# Mutating a minibinder against a bacterial PTS subunit IIB

The target was the bacterial PTS sugar transporter subunit IIB.

Target sequence: MKILLICAVGMSTSLIVKKMQEIAPEGIQIKADASSNLNEIIDGYDVVLIGPQIRFRETQIREIAKDKNIAVGLIEPIWYGRLMVKEILEYALDLGKERG

Starting minibinder: SNAAKLLFLAALEMKRVIKANIKNLSEETIDRIIRIIQYQFERAVRLYHRLKAGDDDDDDDDKEDKYYLKLYIQILDKIILELMIKLEERAAQ

In silico complex, binder last:
């Protein structure tokens, strides 16, 4: 399973990705991207997580993901700000199970 | 140029003012502030990515603008997150 976290500029998301990867089950790949080219960056991922600060892009991301069998979720602000990476990872894994 | 540096310094002052007054703001006002800051944040992020795509041609002024623009974005990013958390904490009470 490949998980992408989308953020504005990458610094805080890189720490989250590092901590998530440390606790992730084997075979789970987690990456961050701060690119503006959404159509290209989400290709090949199973789950896309949206940073809460860029929630204004949620509709656009969901439209792009709609025909690609990519699960999309918005990260809770408290999870993001408190580095609750276990909660974020569990959320992503659940999203990936529900796509089909 | 000085414009990107001034935006960054203004964002630092805005963060200070918001933090000092957050307890006195209604949830409706906090939500309005989030929307206002998100508009500026979106524009700044789009500009930053456009400037970053042109890295091969950078002169010293362009490098300084990218540096301060990134700092500006990081401050707005933090302000938005702190406001969103505060809003959720109040809704849970």
């Amino acid at each position: 399973m490949k998980i992408l976290l989308i953020c504005a500029v990458g610094m805080s998301t890189s720490l989250i990705v590092k901590k998530m990867q440390e606790i992730a089950p084997e075979g789970i790949q987690i990456k961050a991207d701060a690119s503006s080219n959404l159509n290209e960056i989400i290709d090949g991922y199973d789950v896309v997580l949206i940073g809460p600060q860029i929630r204004f892009r949620e509709t656009q991301i969901r439209e792009i993901a709609k025909d690609k069998n990519i699960a999309v979720g918005l990260i809770e602000p408290i999870w993001y700000g408190r580095l609750m990476v276990k909660e974020i990872l569990e959320y992503a894994l659940d999203l990936g199970k529900e796509r089909g | 140029s000085n414009a990107a540096k001034l935006l960054f310094l203004a964002a630092l002052e805005m963060k200070r003012v918001i933090k000092a007054n957050i307890k006195n703001l209604s949830e409706e006002t906090i939500d309005r502030i989030i929307r206002i800051i998100q508009y500026q944040f979106e524009r700044a992020v789009r500009l930053y990515h456009r400037l970053k795509a042109g890295d091969d041609d950078d002169d010293d002024d362009d490098k300084e603008d990218k540096y301060y623009l990134k700092l500006y974005i990081q401050i707005l990013d933090k302000i938005i997150l702190e406001l969103m958390i505060k809003l959720e904490e109040r809704a849970a009470q």

All structures and binding effects described here were predicted by computation, and none is an experimental finding.

## Gln38 to Asn and Leu81 to Lys

Mutating binder Gln38 to Asn and Leu81 to Lys weakened predicted binding relative to the starting design. Gln38, in helix 2, had hydrogen-bonded to the backbone of target Gln53, while Leu81, in helix 3, had nestled against target Gln53, Pro77, Tyr80 and Gly81. The variant had no reliable pose, and either the shorter amide or the charge in a largely nonpolar patch could have been responsible.

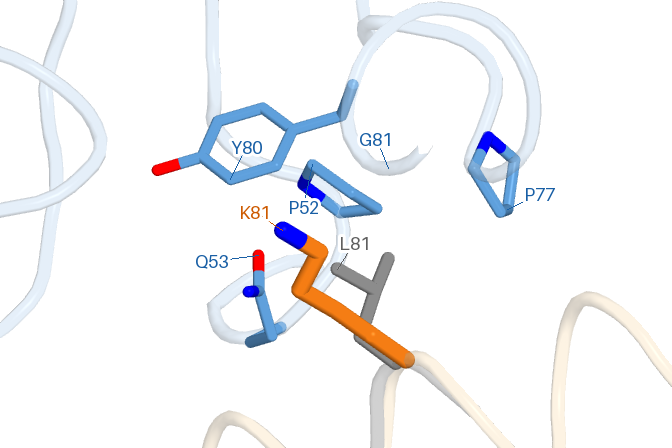
Binder Leu81 to Lys, overlaid on the earlier pose near target Gln53, Pro77 and Tyr80, with the old side chain gray, the new orange and target residues blue. Only one of the repeated predictions is pictured each time, with dashes for its possible hydrogen bonds; the discussion ignores those that don't recur across predictions.

## Glu42 to Leu and Glu88 to Arg

The variant with Glu42 to Leu and Glu88 to Arg was inferior by the score. Leu42 still touched target Phe56, and Arg88 replaced a like-charge approach to target Glu76 with a salt bridge, but gave up packing on Pro77 and Ile78. Although binder Leu81 gained target Pro52, binder Phe41, Tyr48 and His49 lost target Phe56, Val9 and Ser36, respectively. The lost packing may have outweighed the new ion pair.

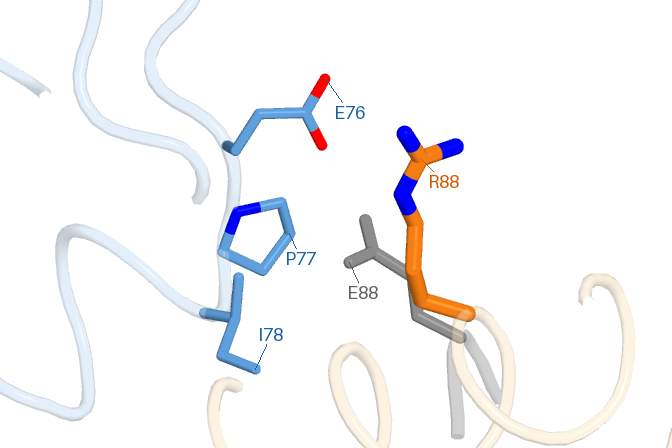
Binder Glu88 to Arg beside target Glu76, Pro77 and Ile78.

## Gln38 to Thr and Met84 to Phe

With Gln38 to Thr and Met84 to Phe, the modelled interaction got much weaker. No dependable pose emerged. Threonine may have been too short for the hydrogen bond to target Gln53, or a rigid ring may have fitted poorly where flexible Met84, in helix 3, had lain against target Pro52, Arg55 and Pro77.

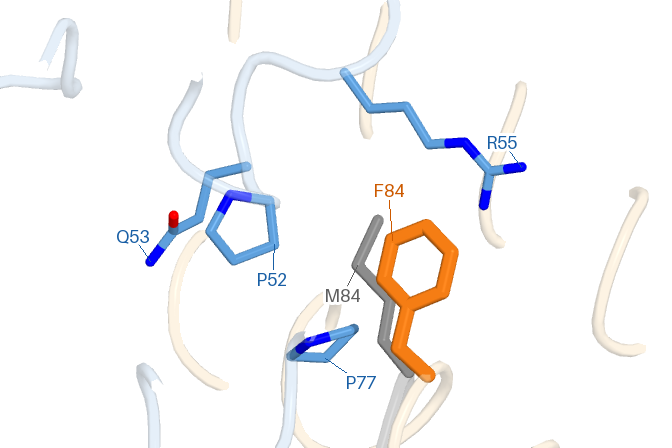
Binder Met84 to Phe among target Pro52, Gln53, Arg55 and Pro77.

## His49 to Val

Changing His49 to Val gave weaker predicted binding. From helix 2, the histidine had hydrogen-bonded to the backbone of target loop residues Ala8 and Ala34 and leaned on Ser36. Valine kept only the Ser36 contact, so it probably gave up the polar bonds without adding packing in return.

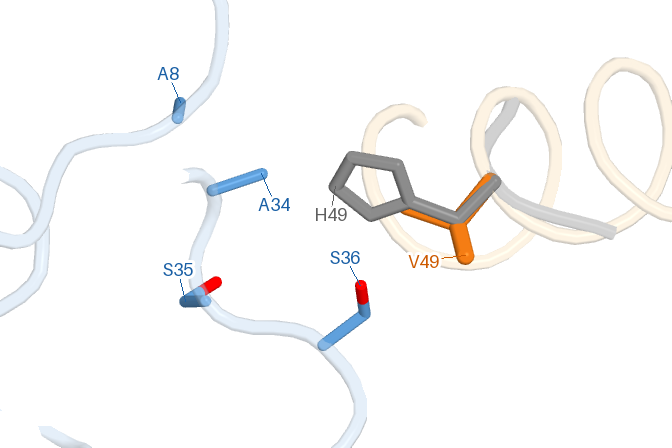
Binder His49 to Val near target Ala8, Ala34 and Ser36.

## His49 to Phe

Predicted binding was far weaker with His49 to Phe, and the starting design remained the current lead. A phenyl ring could not have made the histidine's hydrogen bonds to the target backbone, but without a trustworthy pose the contacts could not explain the size of the drop.

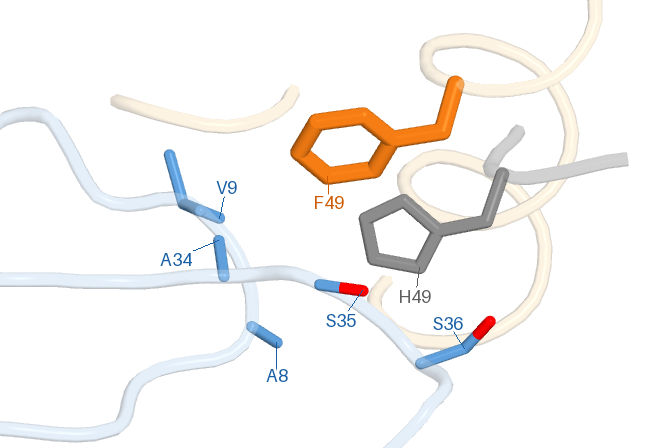
Binder His49 to Phe near target Ala8, Val9, Ala34 and Ser36.

## Phe41 to Ala

The Phe41 to Ala mutation weakened the modelled interaction. This helix 2 ring had spanned target Ala8, Gln53, Ile54 and Phe56. Trimming it to a methyl group presumably left a hollow in the interface, and the binder could no longer be placed with confidence.

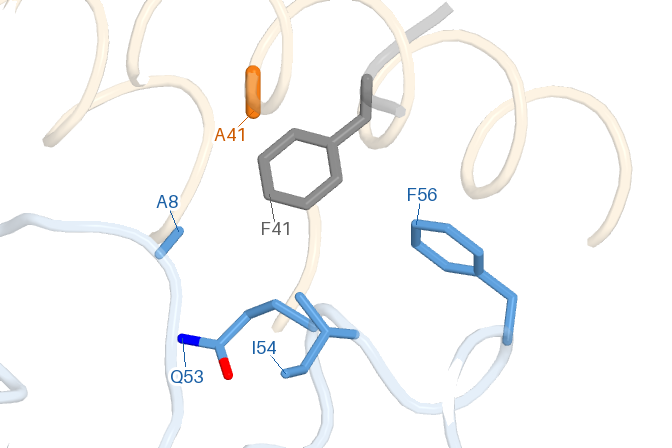
Binder Phe41 to Ala facing target Ala8, Gln53, Ile54 and Phe56.

## Leu81 to Gln

Leu81 to Gln was greatly inferior by the score. The pose became uncertain. Glutamine is close to leucine in size, so the likelier problem was its polar amide, which would have been costly to bury against target Pro77, Tyr80 and Gly81.

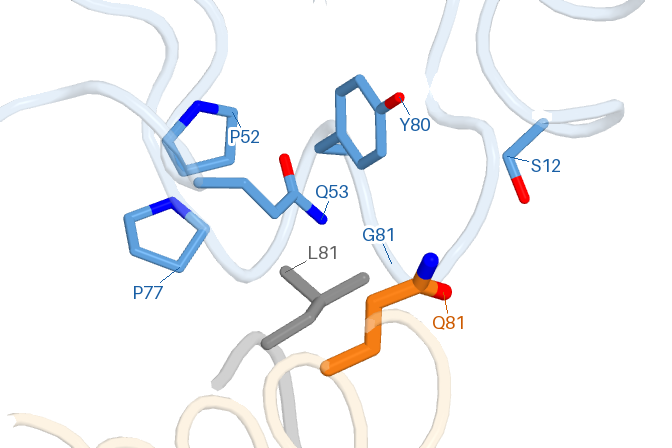
Binder Leu81 to Gln near target Gln53, Pro77, Tyr80 and Gly81.

## Arg46 to Lys and Ile73 to Lys

Combining Arg46 to Lys with Ile73 to Lys made predicted binding much weaker. Arg46, in helix 2, had sat close to target Arg57, and lysine retained that positive charge. Ile73, in helix 3, had made a hydrophobic contact with target Val9. Placing a charge there seemed the more disruptive change, though the mutations were not separated and no reliable pose resulted.

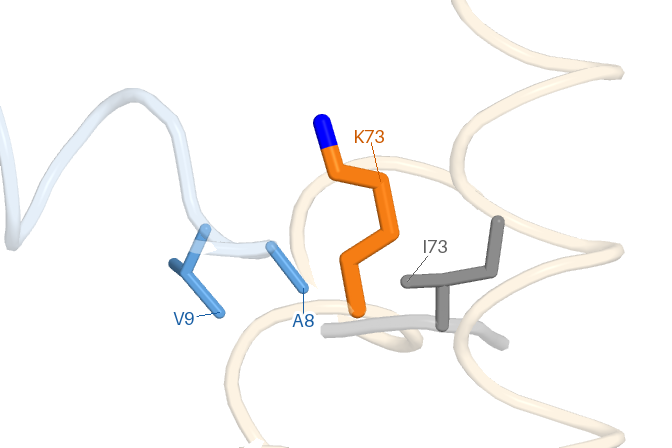
Binder Ile73 to Lys beside target Ala8 and Val9.

## Gln38 to Glu and His49 to Phe

With Gln38 to Glu and His49 to Phe, predicted binding was far stronger, and this variant became the current lead. Glu38 exchanged the hydrogen bond to target Gln53 for a salt bridge with target Arg55. Phe49 gave up the backbone hydrogen bonds and rested on target Val9, Ala34 and Ser36.

The same phenylalanine had fared very poorly alongside Gln38, so the residue at 38 made the difference between those two variants. Perhaps the salt bridge steadied a pose in which the ring could pack. Glu38 was never tried with His49, which left the ring's own contribution unknown.

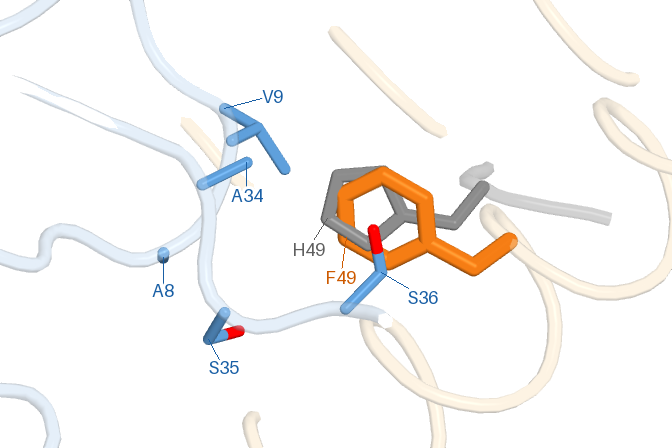
Binder His49 to Phe with target Ala8, Val9, Ala34 and Ser36.

## Asp77 to Leu

On this new background, Asp77 to Leu made the modelled interaction far weaker. Binder Asp77, in helix 3, had both touched target Gln53 and hydrogen-bonded to it. The pose was unresolved, but leucine would probably have left that polar target residue short of a partner.

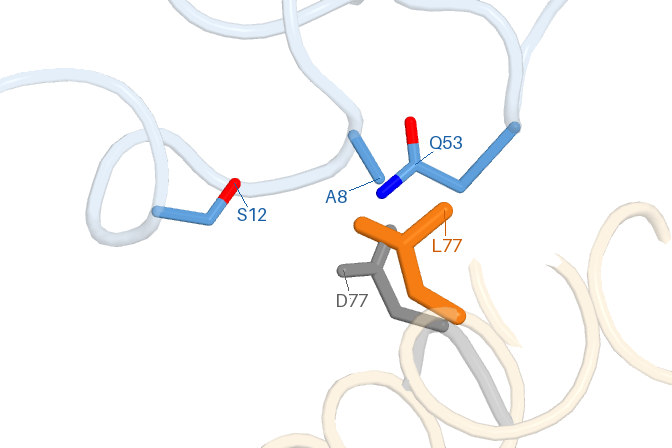
Binder Asp77 to Leu, overlaid on the earlier pose near target Ala8, Ser12 and Gln53.

## Glu38 to Asp and Ile85 to Phe

The pairing of Glu38 to Asp and Ile85 to Phe was far inferior by the score. It yielded no convincing pose. Aspartate kept the charge but may have fallen short of target Arg55, while phenylalanine may have crowded target Pro77 and Ile78, where Ile85 had packed from helix 3. Neither could be blamed individually.

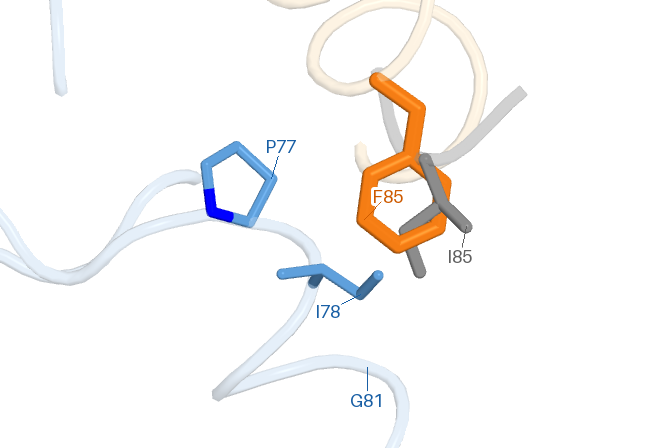
Binder Ile85 to Phe next to target Pro77, Ile78 and Gly81.

## Lys70 to Gln and Gln74 to Tyr

Mutating Lys70 to Gln and Gln74 to Tyr, both in helix 3, left predicted binding essentially unchanged. Gln70 lay against target Met11 as the lysine had, and Tyr74 turned a glancing contact with Met11 into a fuller one. Binder Val45 also picked up target Val9. The extra packing brought no evident benefit, and the mutations were not kept.

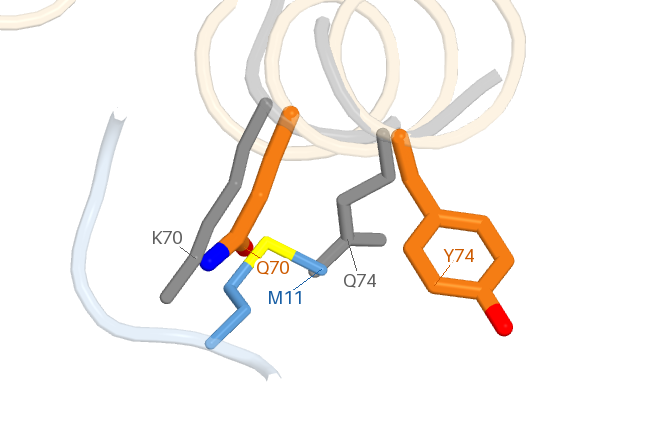
Binder Lys70 to Gln and Gln74 to Tyr around target Met11.

## Leu81 to Lys

Made alone on the current lead, Leu81 to Lys greatly weakened predicted binding. The binder again lacked a settled pose. This showed that the lysine was damaging without any help from Asn38, plausibly because its charge would have been shielded from water against target Pro77 and Tyr80.

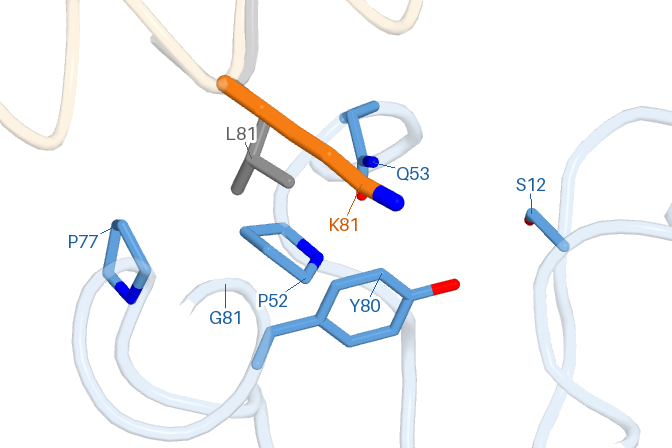
Binder Leu81 to Lys, overlaid on the earlier pose near target Gln53, Pro77, Tyr80 and Gly81.

## Asp77 to Pro and Met84 to Phe

The modelled interaction got much weaker with Asp77 to Pro and Met84 to Phe. Proline removed the side chain that had bonded to target Gln53 and may also have distorted helix 3, since it lacks a backbone NH. Phe84 once more replaced the methionine facing target Pro52, Arg55 and Pro77, but with a second mutation present and no credible pose, its own effect stayed uncertain.

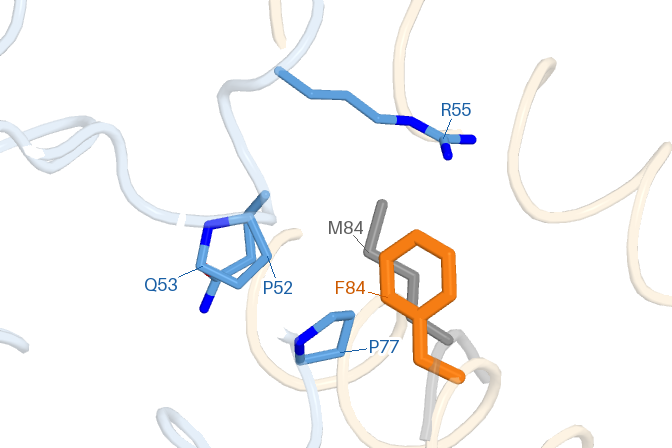
Binder Met84 to Phe, overlaid on the earlier pose near target Pro52, Arg55 and Pro77.

## Phe41 to Ile

Replacing Phe41 with Ile left predicted binding far weaker. Isoleucine held on to target Phe56 but lost Ala8, Gln53 and Ile54. Together with the alanine variant, this suggested that hydrophobicity was not enough here and that the site needed the reach and breadth of the ring.

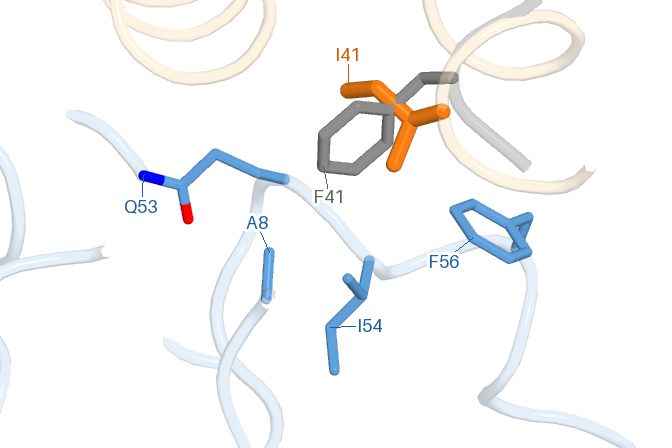
Binder Phe41 to Ile facing target Ala8, Gln53, Ile54 and Phe56.

## Leu81 to Glu

By the score, Leu81 to Glu was markedly inferior to the current lead. Its placement on the target was unreliable. Positive, neutral polar and negative side chains had now all fared badly here, which implied that the patch around target Pro77, Tyr80 and Gly81 preferred a hydrocarbon.

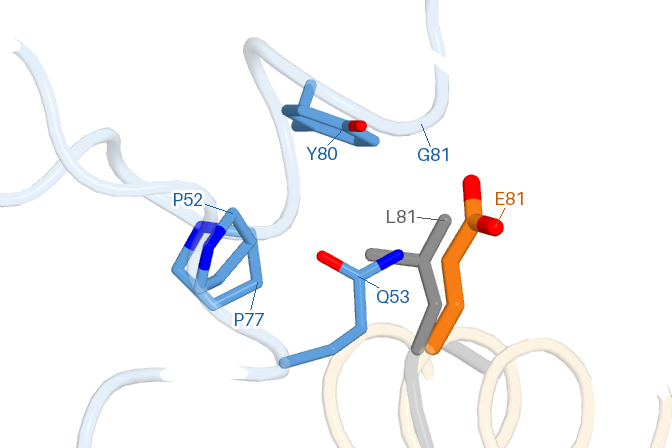
Binder Leu81 to Glu, overlaid on the earlier pose near target Gln53, Pro77, Tyr80 and Gly81.

## Glu38 to Ile

After Glu38 to Ile, predicted binding was about the same. The binder adopted a different pose, however, in which the salt bridge to target Arg55 was gone and Ile38 sat against target Pro52, Pro77 and Tyr80. This looked like an alternative way to dock, so it said little about the salt bridge's value in the earlier pose. The current lead kept Glu38.

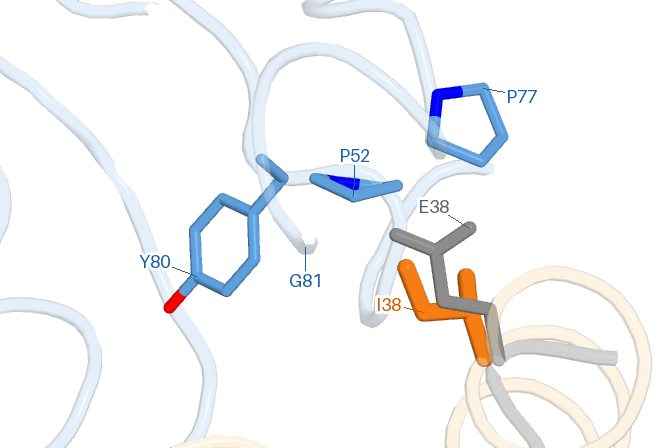
Binder Glu38 to Ile, with the old binder overlaid on the new pose near target Pro52, Pro77 and Tyr80.

## Glu88 to His and Glu89 to His

Changing Glu88 to His and Glu89 to His in helix 3 weakened the modelled interaction. His88 removed the like-charge pairing with target Glu76 and kept Ile78, but lost Pro77. His89 only grazed target Arg82, with which Glu89 had formed a salt bridge. Those losses apparently cost more than easing the repulsion returned.

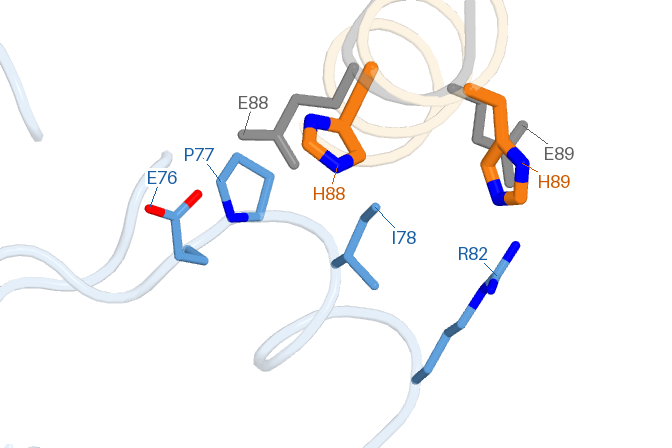
Binder Glu88 to His and Glu89 to His near target Glu76, Pro77, Ile78 and Arg82.

## Val45 to Ile

Val45 to Ile strengthened predicted binding, and the variant became the current lead. The valine, in helix 2, had only brushed target Ala8 and Ser35, whereas isoleucine, one carbon larger, packed properly against Ala8. Binder Glu42 also gained a salt bridge with target Arg57. Filling a small gap may have seated the helix more snugly.

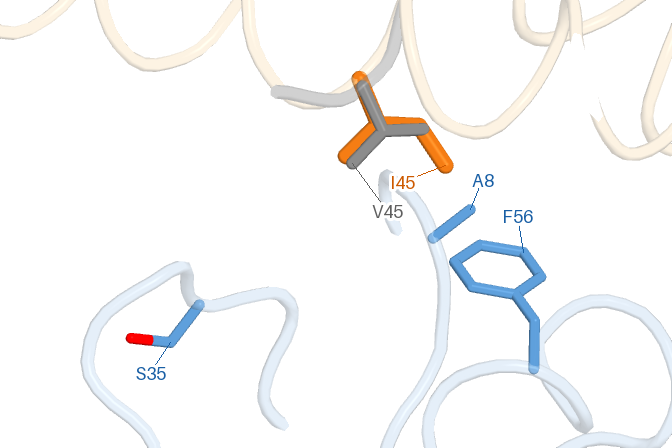
Binder Val45 to Ile near target Ala8, Ser35 and Phe56.

## The resulting design

The best design carried Gln38 to Glu, Val45 to Ile and His49 to Phe, all in helix 2. Its interface was modelled with confidence, and its predicted binding was far stronger than that of the starting design.

Final sequence: SNAAKLLFLAALEMKRVIKANIKNLSEETIDRIIRIIEYQFERAIRLYFRLKAGDDDDDDDDKEDKYYLKLYIQILDKIILELMIKLEERAAQ

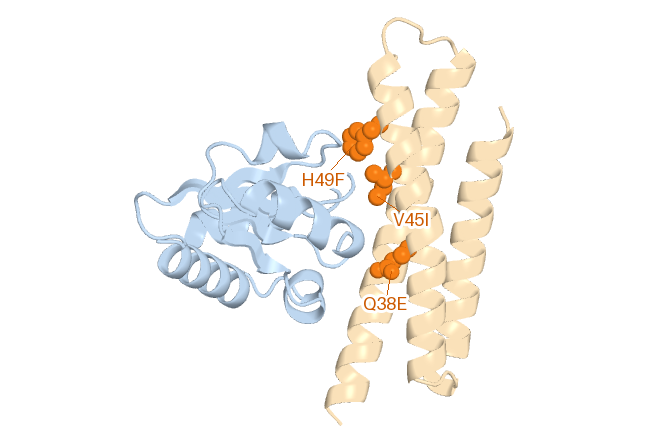
The whole final complex, with the target pale blue, the binder pale orange and the side chains that differ from the start as orange spheres.

## What this target wants from a binder

The predictions favored a hydrophobic face across helices 2 and 3. Its best-supported positions were binder Phe41, a broad ring spanning target Ala8, Gln53, Ile54 and Phe56, and binder Leu81, an aliphatic side chain against target Pro77, Tyr80 and Gly81. Isoleucine at binder 45 suited target Ala8 better than valine did. Binder Ile73, Met84 and Ile85 extended the packing, though they were only ever mutated in pairs with other residues.

Among polar contacts, the predictions favored binder Asp77 hydrogen-bonding to target Gln53. The best design also paired binder Glu38, Glu42 and Glu89 with target Arg55, Arg57 and Arg82, respectively. Phenylalanine at binder 49, packed on target Val9, Ala34 and Ser36, depended on context, faring well with Glu38 and badly with Gln38.

The predictions argued against shrinking binder Phe41, putting a polar or charged group at 81, or replacing Asp77 with a nonpolar residue. Variants that relieved the repulsion near target Glu76 while shedding other contacts also fell behind, so the predictions favored preserving existing packing and filling small gaps within it.